Designing a minibinder against a Streptomyces helicase-associated domain

The target is a helicase-associated domain-containing protein from Streptomyces, possibly a single domain of it. The site is largely helical and rich in basic and polar side chains.

Target sequence: MRAGPRLEPAAEDEKPKPRTSQADKWAANLAAARQFYEREGHLRVPRKHIERIVGEDQEERELRLGAWIGNQGSRAATLSPERAEQLSAIGMRWT

Starting binder, 86 residues: LSPDDQFDVLDDYQELLSDREFKIIDNLMIEVAKRYMGERMFRELRRLFKQRMGNFPKNVQRIMRRLLVRMRRALEEDRRRRAAAQ

The two are predicted to dock like this:
């Protein structure tokens, strides 16, 4: 289970992304969503929209925010309460 | 193994899948996560994949096999950690 800062053991047999990469991806997309919301006042992101952010490593990233938001919406009934609340706090509408 | 963990595993392979291919797997994962948790969720995902695999593009079949291996290892690691805590 990935809830908050829990560190999972590495599964090295397949060529998986590093453990920090998964946490980085959630954090980066959440930051992009927060940035969009702060700018636009809503989180109705067009599906093809790409948002540029400065990541935690101080590099610019282009994130497929529209697709990502749509994916979280499709997963709404199954996301952890923590993740659902993070998105609700920045304007996510779950319909 | 949680629904969040399952989706994180899929998202690691996002760049190896077209949007259509991604959605096929994502929809399977949502289907099982609505009804099951943990090990049962994994077993049902594997069962549905085997039942329906002839209908999926070959790339989906290839990636899904990799996802199932990663998910099984995650489940085994959780069991080992629980056993070590006894």
């Amino acid at each position: 289970m990935r809830a908050g800062p829990r560190l999972e053991p590495a599964a090295e047999d397949e060529k998986p992304k590093p453990r920090t990469s998964q946490a980085d991806k959630w954090a980066a997309n959440l930051a992009a969503a927060r940035q969009f919301y702060e700018r636009e006042g809503h989180l109705r992101v067009p599906r093809k929209h790409i948002e540029r952010i400065v990541g935690e490593d101080q590099e610019e990233r282009e994130l497929r925010l529209g697709a990502w938001i749509g994916n979280q919406g499709s997963r709404a009934a199954t996301l952890s309460p923590e993740r659902a609340e993070q998105l609700s706090a920045i304007g996510m509408r779950w319909t | 193994l949680s629904p969040d963990d399952q989706f994180d595993v899929l998202d690691d392979y996002q760049e190896l899948l077209s949007d259509r291919e991604f959605k096929i797997i994502d929809n399977l994962m949502i289907e099982v996560a609505k009804r099951y948790m943990g090990e049962r969720m994994f077993r049902e995902l594997r069962r549905l994949f085997k039942q329906r695999m002839g209908n999926f593009p070959k790339n989906v079949q290839r990636i899904m096999r990799r996802l199932l291996v990663r998910m099984r290892r995650a489940l085994e690691e959780d069991r080992r950690r629980r056993a070590a805590a006894q």

All structures and binding outcomes here are computed, and none comes from an experiment. Each step makes substitutions in the binder and is compared with the baseline, the best design so far.

1. We change Asp12, which hydrogen-bonds to target Gln22 and forms a salt bridge with Lys25, to Ala. Does this compromise binding? Yes, severely, in the prediction. The binder no longer has a reliable placement, probably because a methyl group can supply neither polar interaction.

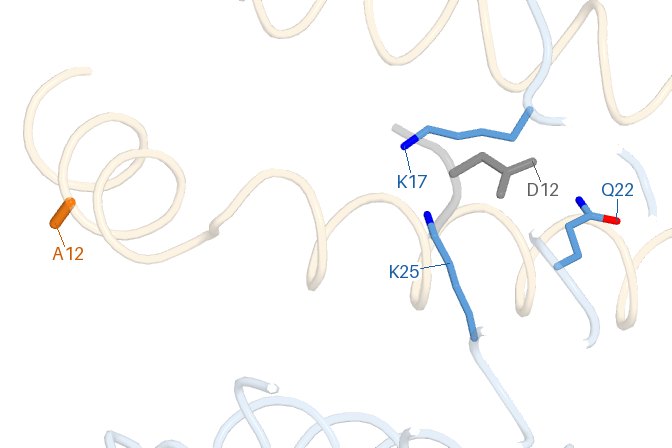
Asp12 to Ala, superimposed near target Lys17, Gln22 and Lys25, with the old side chain gray, the new orange and target residues blue. Here and below, any dashes link polar atoms that lie close in one sampled model; some don't hold up in repeat predictions, and the text doesn't count them.

2. Take Asp4 to Glu, Phe7 to Leu, Phe22 to Ser and Ala33 to Val. Asp4 grips target Ser80 and Arg83, while the others rest against Arg75, Asn71 and Thr78, respectively. Can you tell me whether binding gets worse or better? Much worse, most likely. No dependable complex emerges, and with four contacts disturbed together, none can be singled out.

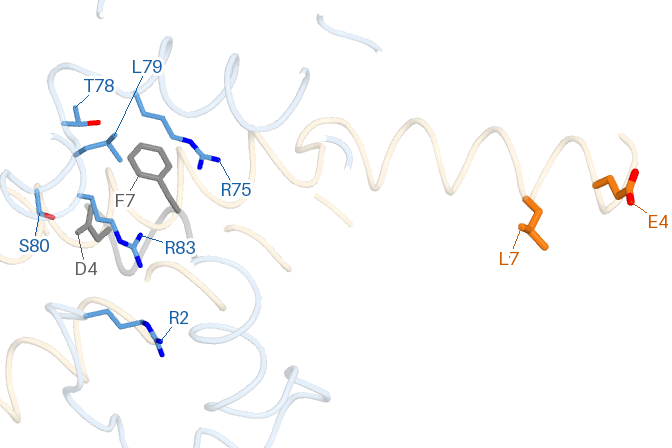
Asp4 to Glu and Phe7 to Leu, superimposed near target Arg75, Thr78, Ser80 and Arg83.

3. Val9 only grazes target Gln22, and Glu21 has no lasting contact. Should we expect Val9 to Leu with Glu21 to Asp to boost binding? Yes, a boost is predicted, and this becomes the baseline. Both positions remain peripheral, but the binder shifts and its Glu15 settles against target Arg64. That repositioning may explain the gain, though we cannot credit either substitution alone.

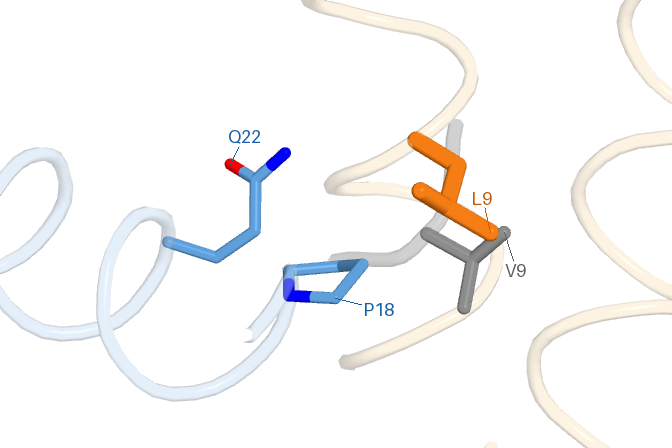
Val9 to Leu beside target Pro18 and Gln22.

4. Next come Leu1 to Arg, Asp11 to Asn, Phe22 to Leu and Glu77 to Asp. On the target, Asp11 pairs with Arg75, Phe22 lies against Asn71 and Glu77 brushes Pro18, while Leu1 has no regular partner. Is binding compromised? Yes, heavily, as modelled. The binder's position becomes uncertain, and the lost charge at 11 and lost ring at 22 are both plausible causes.

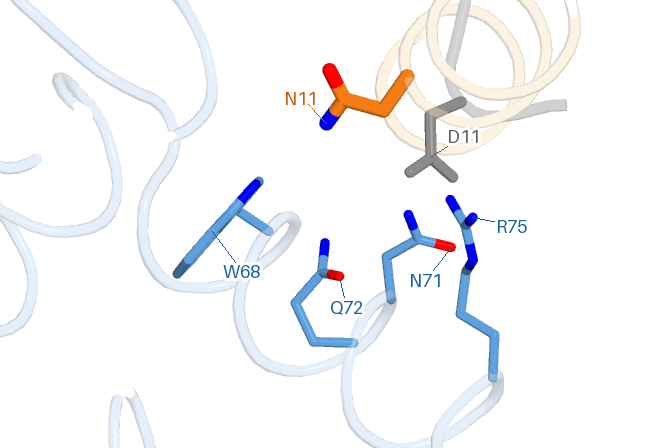
Asp11 to Asn near target Trp68, Asn71, Gln72 and Arg75.

5. Phe7 leans on target Arg75, which Leu10 just reaches. Is binding worse or better with Phe7 to Gln and Leu10 to Glu? Far worse, most likely. No convincing arrangement is found. An acid near arginine sounds attractive, but the pair removes two hydrophobic side chains that may support both the interface and the binder's fold.

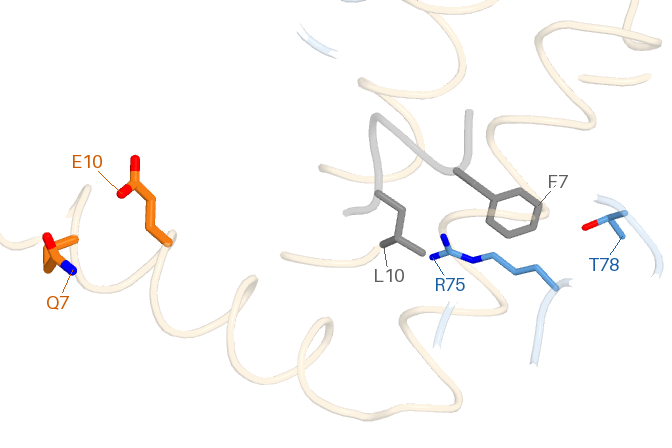
Phe7 to Gln and Leu10 to Glu, superimposed near target Arg75 and Thr78.

6. Leu9 makes only glancing contact with target Gln22. Should we expect a boost from Leu9 to Phe? No, expect essentially no change, so Leu9 stays. The ring skims Gln22 just as lightly, suggesting that extra bulk finds little to engage here.

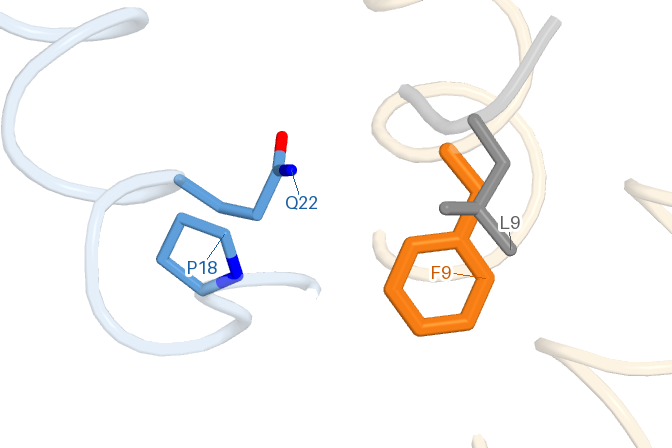
Leu9 to Phe beside target Pro18 and Gln22.

7. Consider Asp11 to Glu, at the salt bridge with target Arg75, together with Ala74 to Gly, away from the interface. Do they compromise binding? Yes, the predicted loss is large. Yet Glu11 keeps the bridge, lies along Arg75 and adds a hydrogen bond to target Gln72, so the contacts do not explain it. Glycine may loosen the binder's fourth helix, but its effect is not isolated.

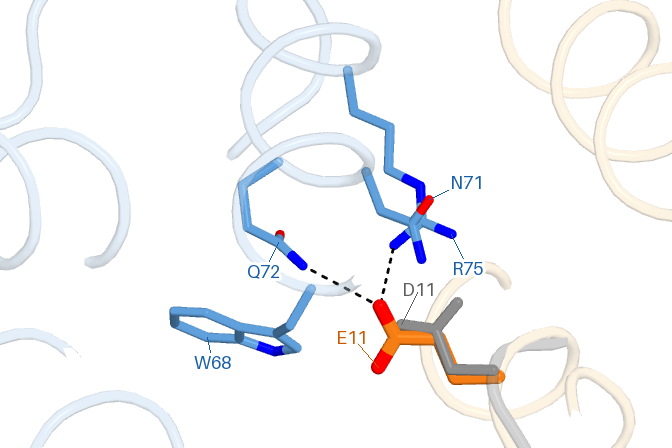
Asp11 to Glu among target Trp68, Asn71, Gln72 and Arg75.

8. Now take Phe7 to Tyr, Glu15 to Asn, Ile30 to Thr and Ala33 to Val. On the target, Phe7 meets Arg75, Glu15 pairs with Arg64, Ile30 covers Ser74 and Arg75, and Ala33 meets Thr78. Is binding worse or better? Worse, most likely. The binder shifts, Tyr7 gains a hydrogen bond to Thr78, Asp26 gains one to Ser74, and Val33 still touches Thr78. However, Asn15 trades its salt bridge for a hydrogen bond and Thr30 makes only faint contact, losses that may outweigh the gains.

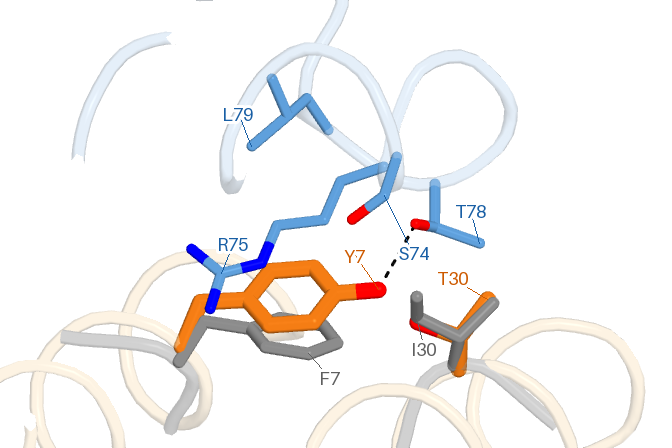
Phe7 to Tyr and Ile30 to Thr near target Ser74, Arg75, Thr78 and Leu79.

9. Leu9 sits at the edge of target Gln22, and Phe22 rests on target Asn71. Should we expect Leu9 to Asn with Phe22 to Leu to boost binding? No, expect a steep decline. The binder finds no settled position. Phe22 is the likelier culprit, given its closer contact, though a polar residue at 9 could also matter.

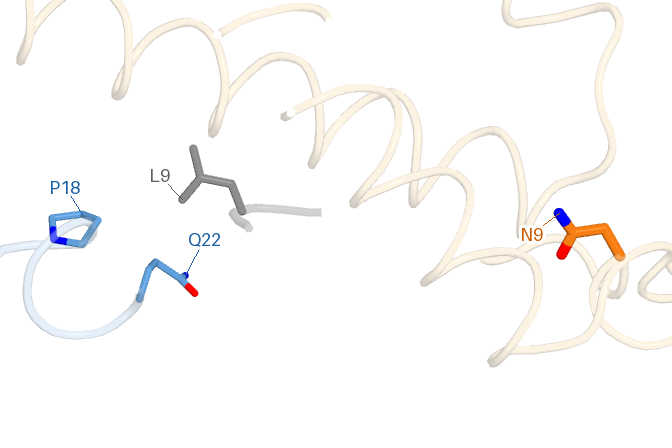
Leu9 to Asn, superimposed near target Pro18 and Gln22.

10. Asp11 to Asn now appears alone, at the salt bridge with target Arg75. Does it compromise binding? Yes, badly, by prediction. No trustworthy complex forms. Asparagine is about the same size but neutral, which suggests that charge matters here, and this substitution could by itself account for step 4.

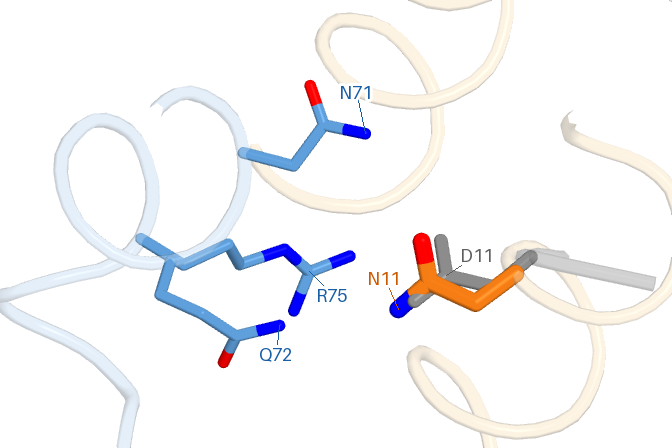
Asp11 to Asn near target Asn71, Gln72 and Arg75.

11. Can you tell me whether binding gets worse or better with Phe22 to Asn, where the ring meets target Asn71? Much worse, most likely. The binder's placement is again doubtful. Together with the serine and leucine variants, which carry other substitutions, this suggests a need for a broad aromatic face.

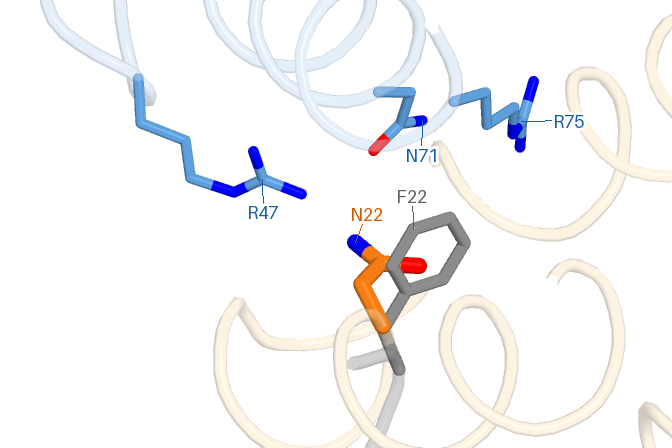
Phe22 to Asn near target Arg47, Asn71 and Arg75.

12. Asp8 touches target Gln22 and forms a salt bridge with Arg83. Should we expect a boost from Asp8 to Ser? No, expect a sharp decline. Ser8 still touches Gln22, and a shift brings binder Phe7 against target Thr78, but the bridge is gone. The added packing apparently cannot replace that charge pair.

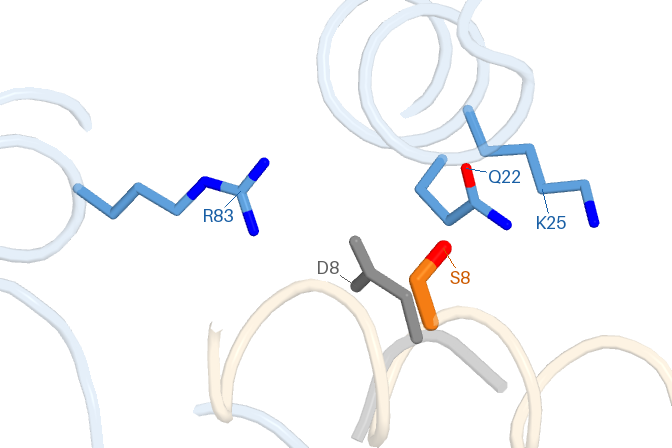
Asp8 to Ser near target Gln22, Lys25 and Arg83.

13. Asp11 and Asp26 both form salt bridges with target Arg75. Do Asp11 to Arg and Asp26 to Glu compromise binding? Yes, greatly, in the model. No credible docking remains. Arg11 would set positive charge against positive charge, a likely cause, although Glu26 may contribute.

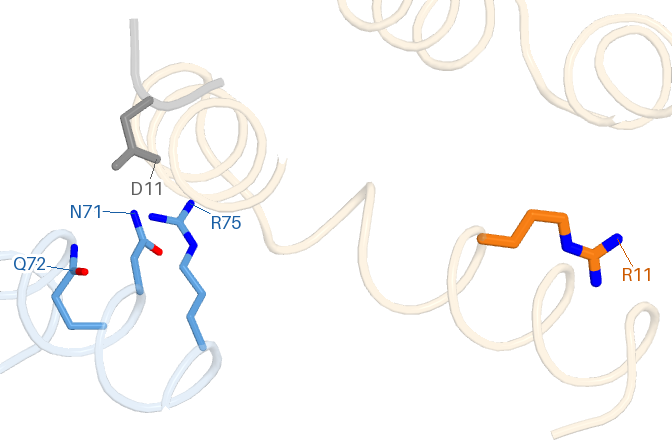
Asp11 to Arg, superimposed near target Asn71, Gln72 and Arg75.

14. Lys23 hydrogen-bonds to target Ser74. Does binding get worse or better with Lys23 to Arg? Better, most likely, and this becomes the baseline. Arg23 loses that bond and sits near the similarly charged target Arg47, so the contacts leave the gain unexplained.

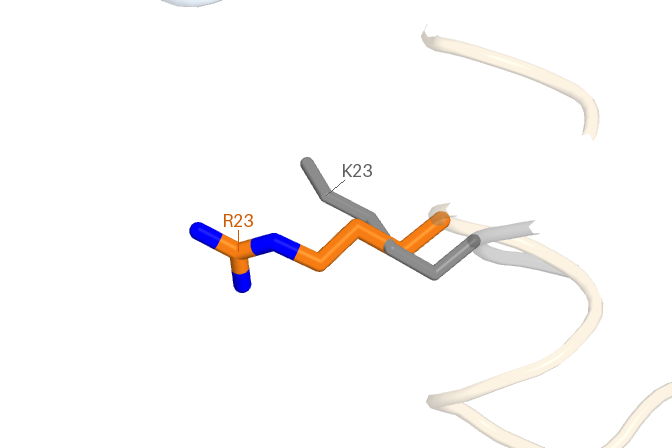
Lys23 to Arg, with the two binders superimposed.

15. Take Gln6 to Ala, Asp26 to Gln, Arg52 to Asn and Lys58 to Leu. Only Asp26 has a steady target contact, its bridge to Arg75. Should we expect a boost? Yes, a boost is likely, and all four enter the baseline. Gln26 brushes target Asn71 and Ser74, while Arg75 also loses binder Asp11 and pairs with Asp4 instead. That rearrangement may help, as may removing two positive charges from a binder facing a basic site, but no substitution is isolated.

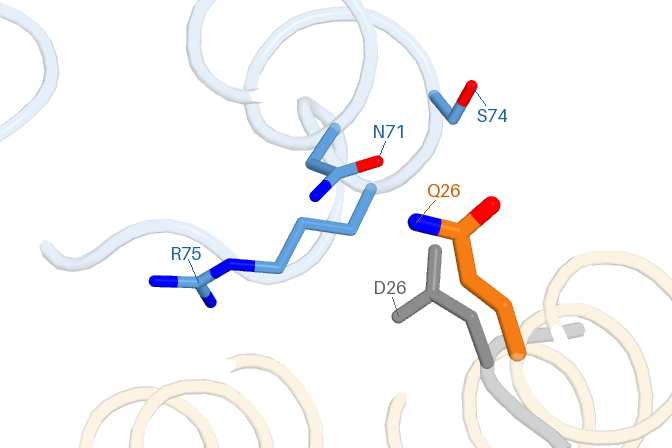
Asp26 to Gln near target Asn71, Ser74 and Arg75.

16. Asn55, in the binder's third helix, makes no sustained contact with the target. Does Asn55 to Met compromise binding? No, predicted binding is about the same, and Asn55 stays. The binder shifts, but Met55 also lacks a partner, which probably explains the indifference.

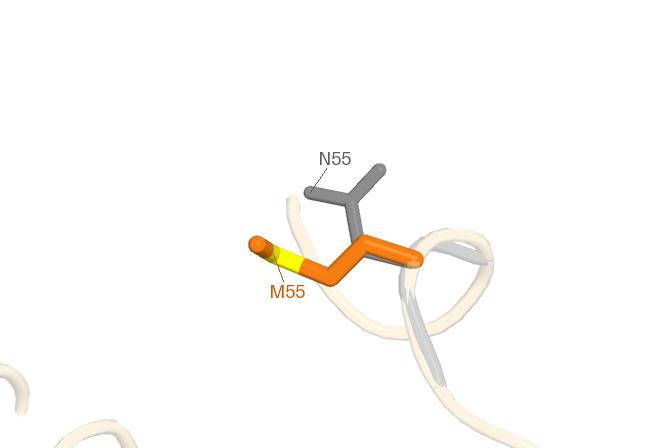
Asn55 to Met, with the two binders superimposed.

The best design is that of step 15, which also carries the substitutions of steps 3 and 14. Its interface is confidently modelled, and its predicted binding is far better than the starting binder's.

Final sequence: LSPDDAFDLLDDYQELLSDRDFRIIQNLMIEVAKRYMGERMFRELRRLFKQNMGNFPLNVQRIMRRLLVRMRRALEEDRRRRAAAQ

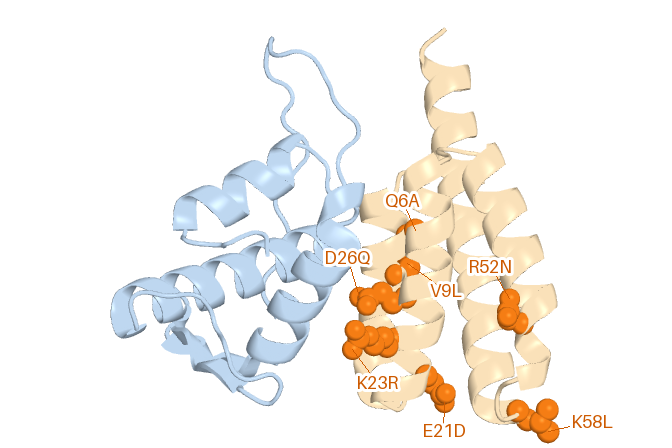
The final complex, with the target pale blue, the binder pale orange and side chains that differ from the start as orange spheres.

So what does this target want? The predictions favor an acidic face on the binder's first helix. Asp4 engages target Arg75, Ser80 and Arg83, Asp8 pairs with Arg83, Asp12 holds Gln22 and Lys25, and Glu15 pairs with Arg64. Single substitutions support the acids at 8, 11 and 12 most directly, although Asp11 ends up hydrogen-bonded to target Asn71, so its role can vary.

They also favor nonpolar packing, with binder Phe22 against target Asn71, Phe7 and Ile30 against Arg75, and Ala33 against Thr78. Of these, only Phe22 is tested alone. Arginine is preferred to lysine at binder position 23, position 26 can do without an acid in the final setting, and positions 9 and 55 allow some latitude. The predictions argue against neutralizing or reversing the first helix's acids, shrinking its partner helix's ring at 22, and assuming that additional contacts mean a better design.